A glutamine on one of the target's helices stands out at this site, because three different residues of the starting binder form hydrogen bonds with it. The target is an antibiotic biosynthesis monooxygenase from Actinomycetes, and the binder is a helical miniprotein of 81 residues. Every structure and effect we discuss is computed, and none is measured in an experiment.

Here is the target: MIFIAVRFTVRSTERDNWLPAVEDFTVATRREPGNVFFDWSSSVENPDQFVLLEAFASAEAGAAHVQSEHFAAAMDRMADLVAETPEIINVEVPGEGWSRMAELQPRTS

And here is the starting binder: SVERLRRKALRLVDAALADWGNRNLVQIWYIAGNLKKLAKALREEEGDEEEARFFERMAEALDADPPNPVAILEEVRRRLQ

Modelled complex:
């Protein structure tokens, strides 16, 4: 599995436009047979920062994602909204997605 | 056009080589995609099958998560210049 984290810093004037602008990209990516997850989060400490956590089943699946039309369209759209070049970490990891953190159980009663 | 695609590919390769310590798979895969577009344009617009096959081989090598992508990128840069 290829795990990818991307940190986007968006122009302050475009912050509220970010998630609507990437909605089609998110939907199209989640339809890819090799996409394991594709999850957006907002930074608590910096309201202009968004983190994307994503995973692909293989290097071939990741290459297909990056080489897709919806990726190219997203790159073009994001260029209008970001304040700086996004930061990225990627790693090949064993496993097939999220596992449960059994040490923490919700209280039931 | 071939000329526009060559310039784009060179810019992407130069950026990847300049940031050697933080190289990432997404950047490498994006370069490979642009080399495939260049190879298609070389065939269709210039009929240059030999040059097109070169860039296709390099793109396929980059897609395969090679142990030394820098060597491939340097060879691609030499051909693009």
């Amino acid at each position: 599995m290829i795990f990818i984290a991307v940190r986007f810093t968006v122009r302050s004037t475009e912050r509220d436009n970010w998630l609507p602008a990437v909605e089609d990209f998110t939907v199209a990516t989640r339809r890819e047979p090799g996409n394991v997850f594709f999850d957006w989060s907002s930074s608590v400490e910096n309201p202009d920062q968004f983190v994307l956590l994503e995973a692909f089943a293989s290097a071939e699946a990741g290459a297909a994602h990056v080489q897709s039309e919806h990726f190219a369209a997203a790159m073009d759209r994001m260029a209008d909204l970001v304040a700086e070049t996004p930061e990225i970490i990627n790693v090949e990891v064993p496993g097939e997605g999220w596992s449960r953190m059994a040490e923490l159980q919700p209280r039931t009663s | 056009s071939v000329e526009r695609l060559r310039r784009k590919a060179l810019r992407l390769v130069d950026a990847a080589l300049a940031d050697w310590g933080n190289r990432n798979l997404v950047q490498i895969w994006y370069i490979a995609g642009n080399l495939k577009k260049l190879a298609k344009a070389l065939r269709e617009e210039e009929g240059d099958e030999e040059e097109a096959r070169f860039f296709e081989r390099m793109a396929e090598a980059l897609d395969a998560d090679p142990p030394n992508p820098v060597a491939i990128l340097e060879e691609v840069r030499r051909r693009l210049q």

That glutamine is Q67, and its partners on the binder are K36, D63 and, through a backbone hydrogen bond, W29. The binder's second helix supplies most of the nonpolar contact. W29 lies against target I2, A59, G62, A63 and V66, while L25 meets target I2 and N90, V26 meets V66 and I88, and Y30 meets V66 and F71. Each mutant is made from the best design so far, which I call the template, and is compared with it.

We begin with D65N, which is predicted to stabilize the complex. The aspartate, in a binder loop, sits close to target E92, so two negative charges face each other. Asparagine is about the same size but neutral, and it forms a hydrogen bond with E92. Trading repulsion for attraction probably explains the gain, and N65 joins the template.

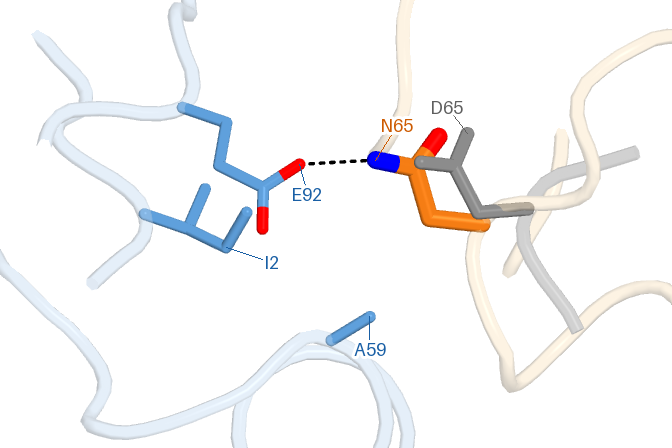
D65N near target I2, A59 and E92, with the old side chain in gray, the new one in orange and target residues in blue. Only one of the repeated predictions is pictured each time, with dashes for its possible hydrogen bonds; the description keeps to bonds found in a majority of the models.

With R23F+A64K, computed binding goes up. In the binder's third helix, alanine only grazes target A59 and E60, whereas the longer, positive lysine rests against E60. Loop position 23 has no lasting contact as either arginine or phenylalanine. This pair alone cannot tell us which substitution helps, and both go forward.

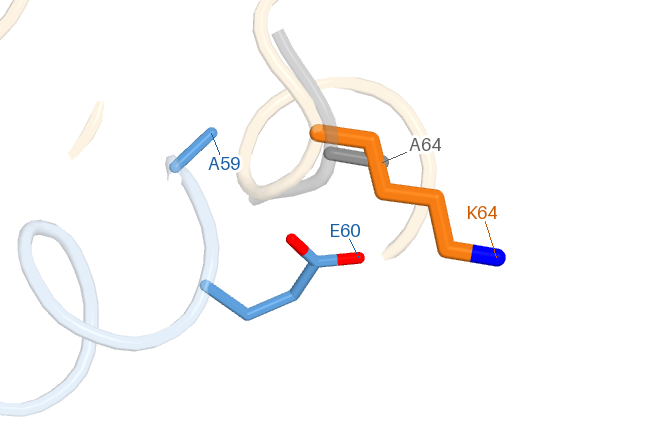
A64K beside target A59 and E60.

D63K is computed to be strongly unfavorable. The aspartate, also in the third helix, touches target A63 and hydrogen-bonds to Q67. With lysine, the model cannot place the binder reliably. Perhaps a long, positive side chain does not fit where a short hydrogen-bond acceptor does. We keep D63.

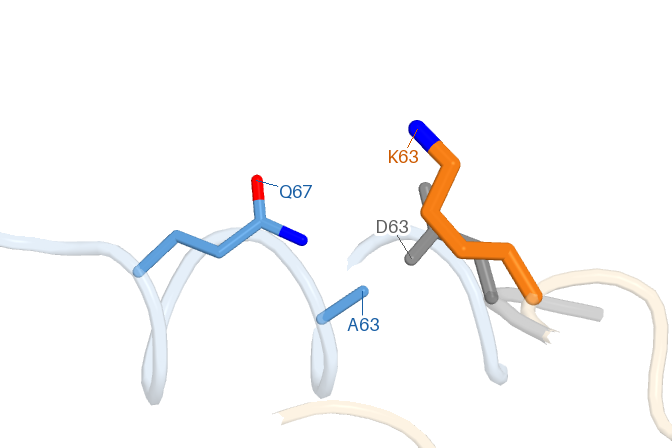
D63K beside target A63 and Q67.

The mutant L5K+D14N+I28V+M58L is more likely to bind, by the model. These positions are spread over all three binder helices, and none holds a contact with the target before or after. The contacts leave the gain unexplained, and all four substitutions enter the template together.

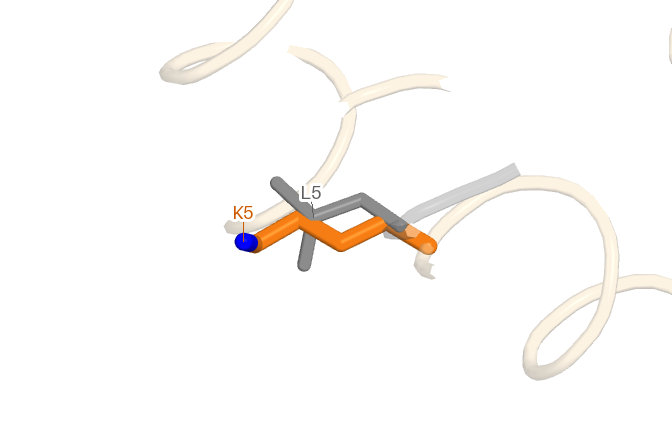
L5K, with no target residue near enough to draw.

Now take I31A, which is computed to be favorable. Neither side chain at this second-helix position engages the target, yet the interface shifts. Binder F23 settles onto target N90 and V91, while binder N24 leaves target I88 and L25 loses its backbone hydrogen bond to N90. The smaller residue may let the neighboring loop rearrange. A31 is carried forward.

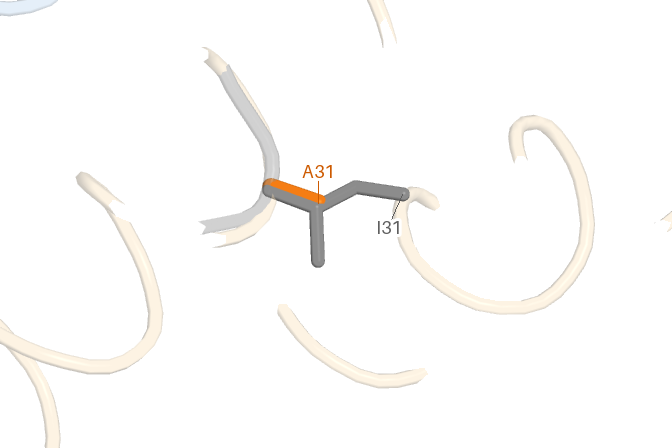
I31A, with no target residue close by.

N68D is predicted to stabilize the complex. It adds a negative charge to a binder loop, but neither residue has a regular partner on the target, so the contacts offer no reason. D68 joins the template, in which F23 now lies along target N90, V91 and E92.

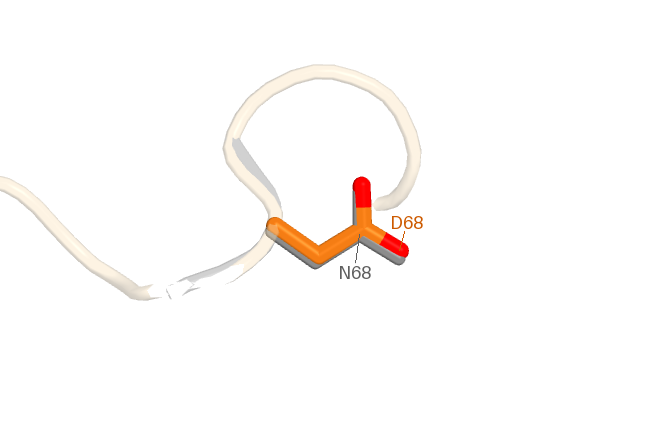
N68D, with no target residue in drawing range.

With F23L+K36Q, computed binding goes down sharply. Leucine loses the phenylalanine's hold on the target strand, and glutamine, shorter than lysine, loses the second helix's hydrogen bond from position 36 to target Q67. The earlier contacts of binder N24 and L25 return, evidently without compensating. Either loss could matter, and the template stands.

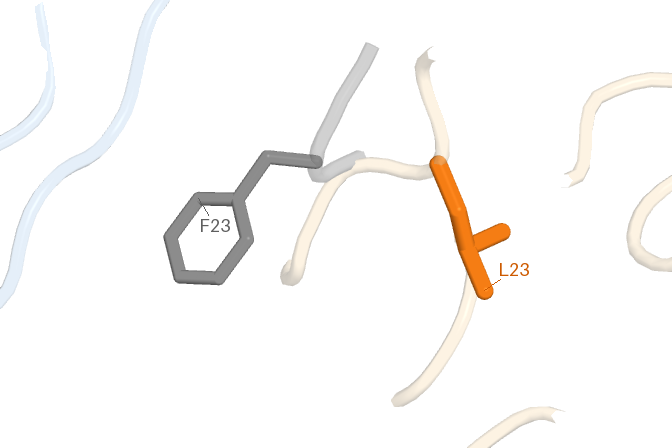
F23L, with the old binder laid onto the new pose and no target residue near enough to draw.

K36E+D63N is predicted to destabilize the complex. Binder N63 preserves the aspartate's contacts with target A63 and Q67, but E36 only brushes Q67, and binder L25 slips off target N90. The lost lysine hydrogen bond is a plausible cause, though the changed charge at 63 may also count. Neither substitution is kept.

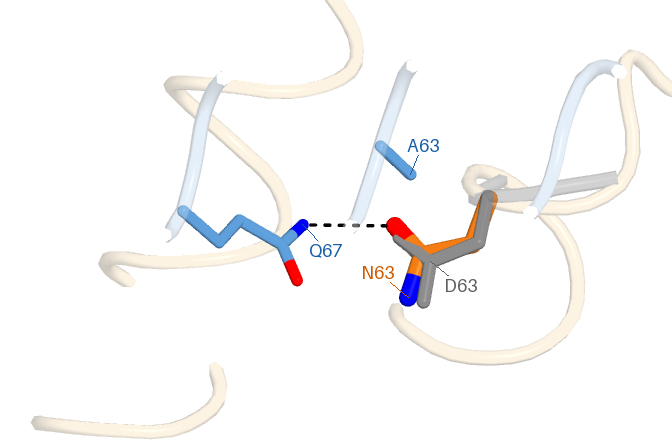
D63N beside target A63 and Q67.

L25Y+D63H is far less likely to bind, by the model. In the template, L25 sits against target I2 and N90, and D63 against target A63 and Q67. The mutant puts bulkier rings at both places and yields no trustworthy arrangement of the complex. Crowding is possible at either position, and we leave both as they were.

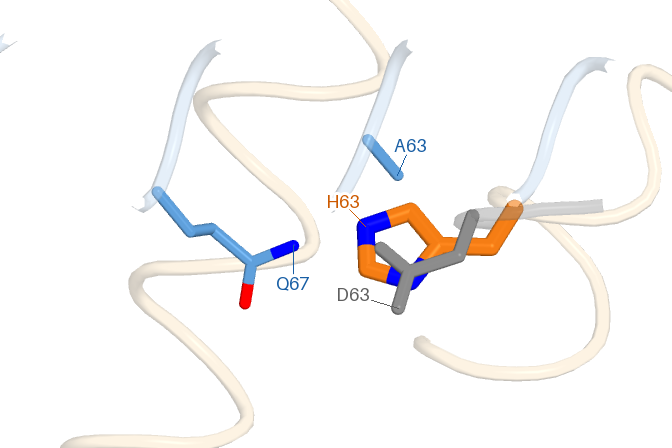
D63H beside target A63 and Q67.

E46R leaves computed binding about the same. It reverses a charge on the second helix, at a position that stays out of the interface with either residue, which fits the neutral result. The template retains E46.

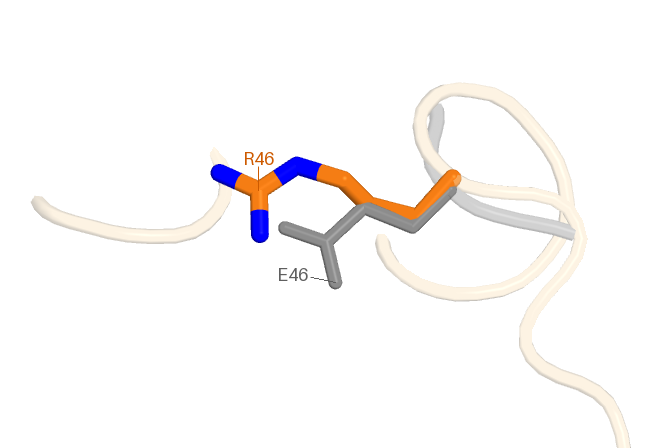
E46R, with no target residue close by.

The reversion K64A is computed to be roughly neutral. The lysine's contact with target E60 gives way to a glancing touch on A59 and E60, so that contact seems to contribute little. This hints that F23 mattered more in R23F+A64K, although the template has changed since then. K64 stays.

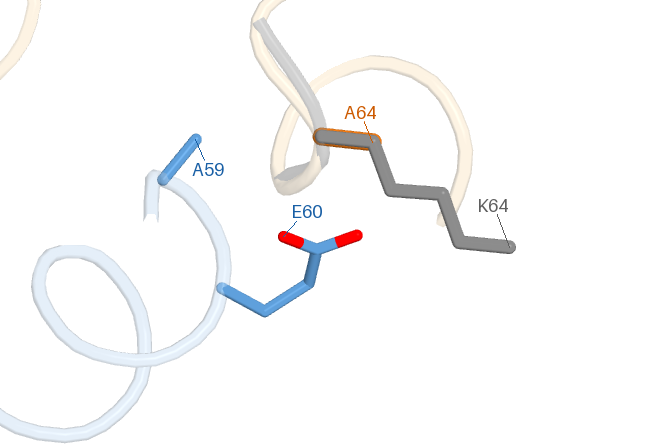
K64A beside target A59 and E60.

G33L is computed to be unfavorable. Glycine, in the second helix, hardly reaches target Q67, whereas leucine presses against it, and binder L25 loses its contact with target N90. Added bulk here may nudge the helix out of position, so a new contact need not be a gain. We keep the glycine.

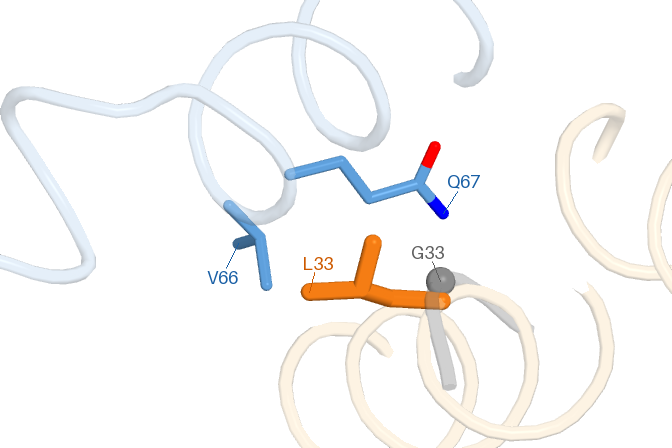
G33L beside target V66 and Q67.

F23R+V26T+G33D+L35A is predicted to destabilize the complex greatly. Arginine only skims target N90. Threonine, shaped like valine but polar, keeps target V66 while losing I88 and the template's backbone hydrogen bond from position 26 to N90. Binder D33 leans on target Q67, and position 35 remains out of contact. Elsewhere, binder N24 and L25 gain hydrogen bonds to N90, while D63 and K64 come away from target A63 and E60. No single substitution can take the blame, and none is kept.

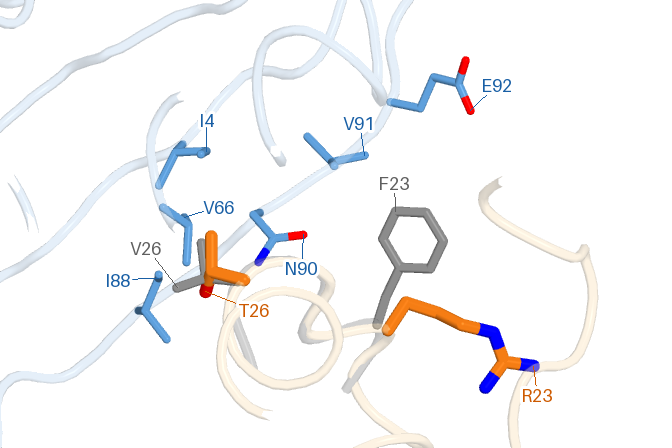
V26T and F23R with target I4, V66, I88, N90, V91 and E92.

With F23Q alone, computed binding goes down. The ring's contacts with target N90, V91 and E92 disappear, and binder Q23 and L25 form backbone hydrogen bonds to N90 instead. This isolates position 23 and suggests that a broad nonpolar face on the strand is worth more than those bonds. F23 remains.

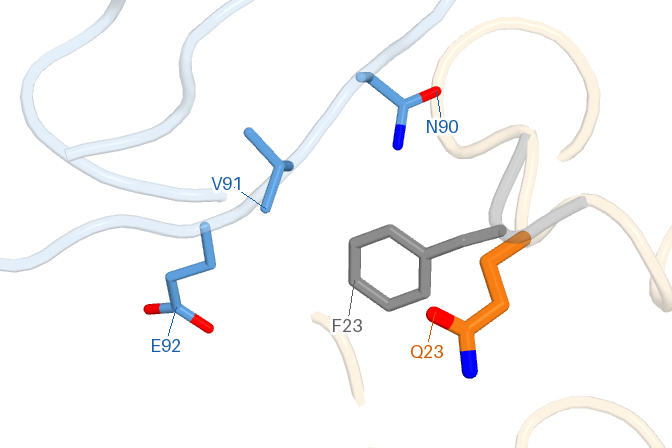
F23Q beside target N90, V91 and E92.

K64R is about as likely to bind as the template, by the model. Arginine keeps the contact with target E60 and adds a salt bridge, perhaps of little value in competition with water. Alanine, lysine and arginine thus fare alike here, and we stay with lysine.

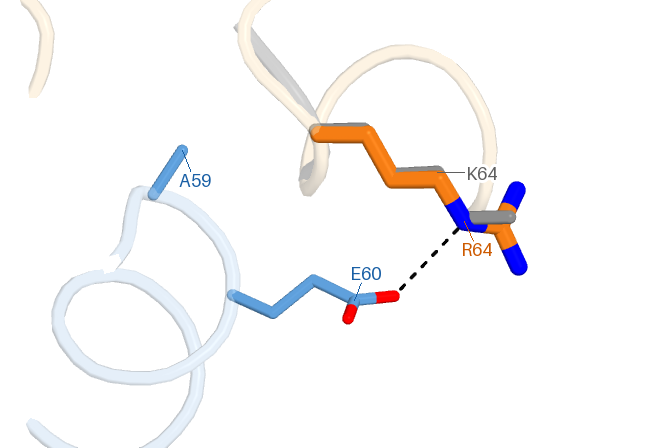
K64R beside target A59 and E60.

F23G is predicted to destabilize the complex. Removing the side chain gives the same exchange as glutamine does: the ring's contacts are gone, and binder positions 23 and 25 make backbone hydrogen bonds to target N90. That two such different residues agree points to the missing ring as the cause. The template is unchanged.

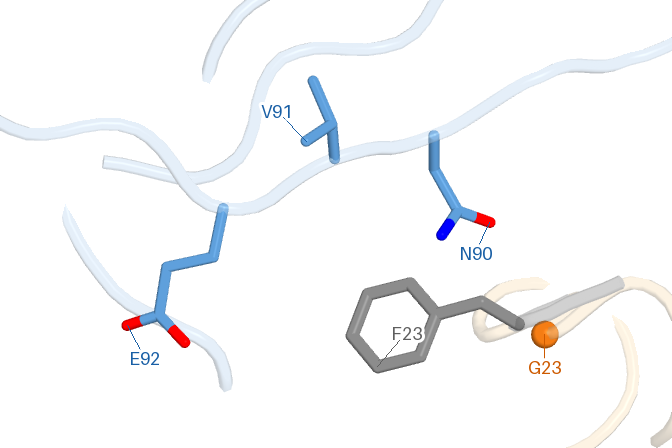
F23G beside target N90, V91 and E92.

F23K+Y30Q+A32E+N65D is computed to be highly unfavorable. Binder K23 offers only a backbone hydrogen bond to target N90, Q30 keeps target V66 but loses the aromatic partner F71, and D65 touches target A59 but again faces the charge of E92. On the second helix, E32 turns the alanine's faint touch on target Q67 into a hydrogen bond, while binder D63 and K64 lose their contacts. Several of these changes probably add up, and we discard the set.

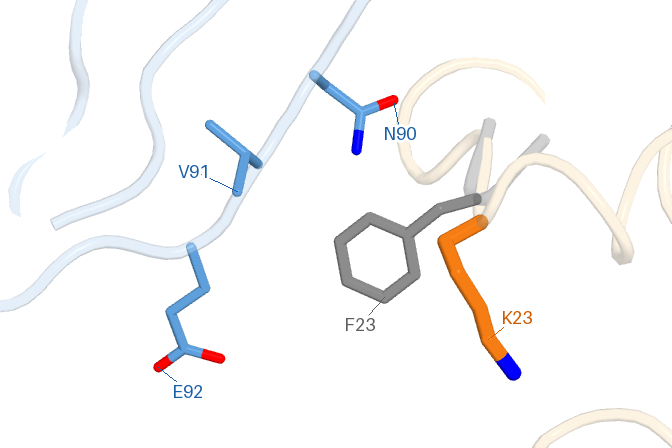
F23K beside target N90, V91 and E92.

For N14D+F23R+K64A+N65D, computed binding goes down steeply. Binder position 14 remains out of contact, and A64 loosens the contact with target E60, which on its own makes little difference. The likelier causes are R23, which swaps the ring's contacts for a backbone hydrogen bond to target N90, and D65, which swaps a hydrogen bond to target E92 for repulsion. These reversions are dropped.

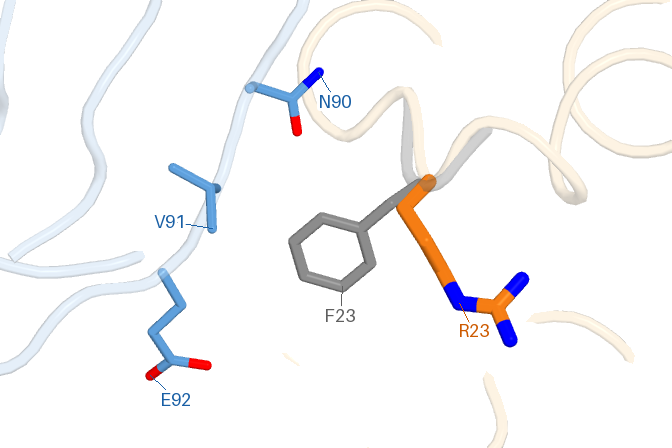
F23R beside target N90, V91 and E92.

L25P+V26K is much less likely to bind, by the model. Proline keeps target N90 but loses I2. Lysine still touches target V66 and I88, reaches I4 and forms a salt bridge with E54, yet the backbone hydrogen bond to N90 is gone and binder F23 leaves the strand. A charge in a nonpolar patch, the rigid proline backbone, or both may be responsible. Neither is adopted.

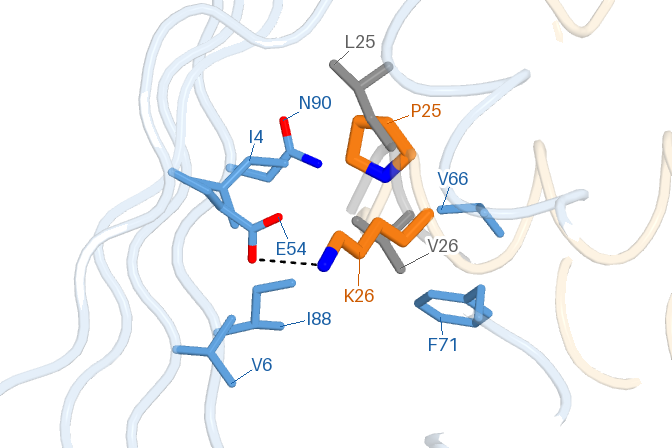
V26K and L25P with target I4, V6, E54, V66, F71, I88 and N90.

The best design overall is therefore the template carrying L5K+D14N+R23F+I28V+I31A+M58L+A64K+D65N+N68D. Its computed binding is far above that of the starting design, and its interface is predicted with confidence.

Here is its sequence: SVERKRRKALRLVNAALADWGNFNLVQVWYAAGNLKKLAKALREEEGDEEEARFFERLAEALDKNPPDPVAILEEVRRRLQ

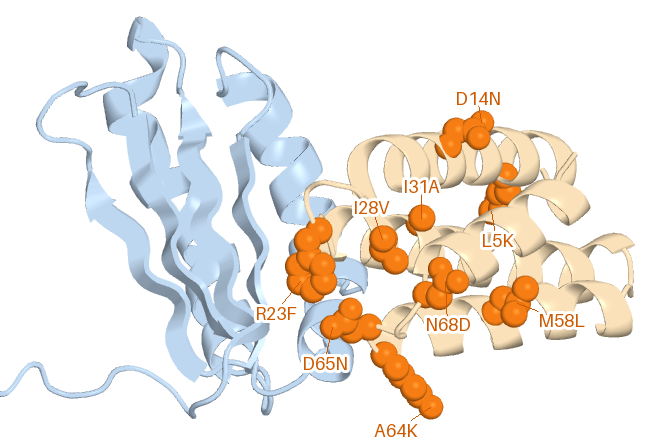
The whole final complex, with the target in pale blue, the binder in pale orange and side chains that differ from the start as orange spheres.

So what does this target want from a binder? The predictions favor a nonpolar face on the second helix, with L25 on target I2, V26 on V66 and I88, Y30 on V66 and F71, and W29 spanning I2 and the target helix. That advice rests largely on contacts, since W29 is never varied and the others change only in combinations. Single substitutions support phenylalanine at binder position 23, along target N90 to E92, a small residue at 31, a neutral hydrogen-bond donor at 65 and, for no evident reason, aspartate at 68.

Around target Q67, the predictions favor a short aspartate at binder position 63, glycine at 33 and probably lysine at 36, while position 64 is tolerant. They disfavor a negative charge facing target E92, bulky residues at binder positions 33 and 63, and new hydrogen bonds or salt bridges that come at the expense of the nonpolar contacts.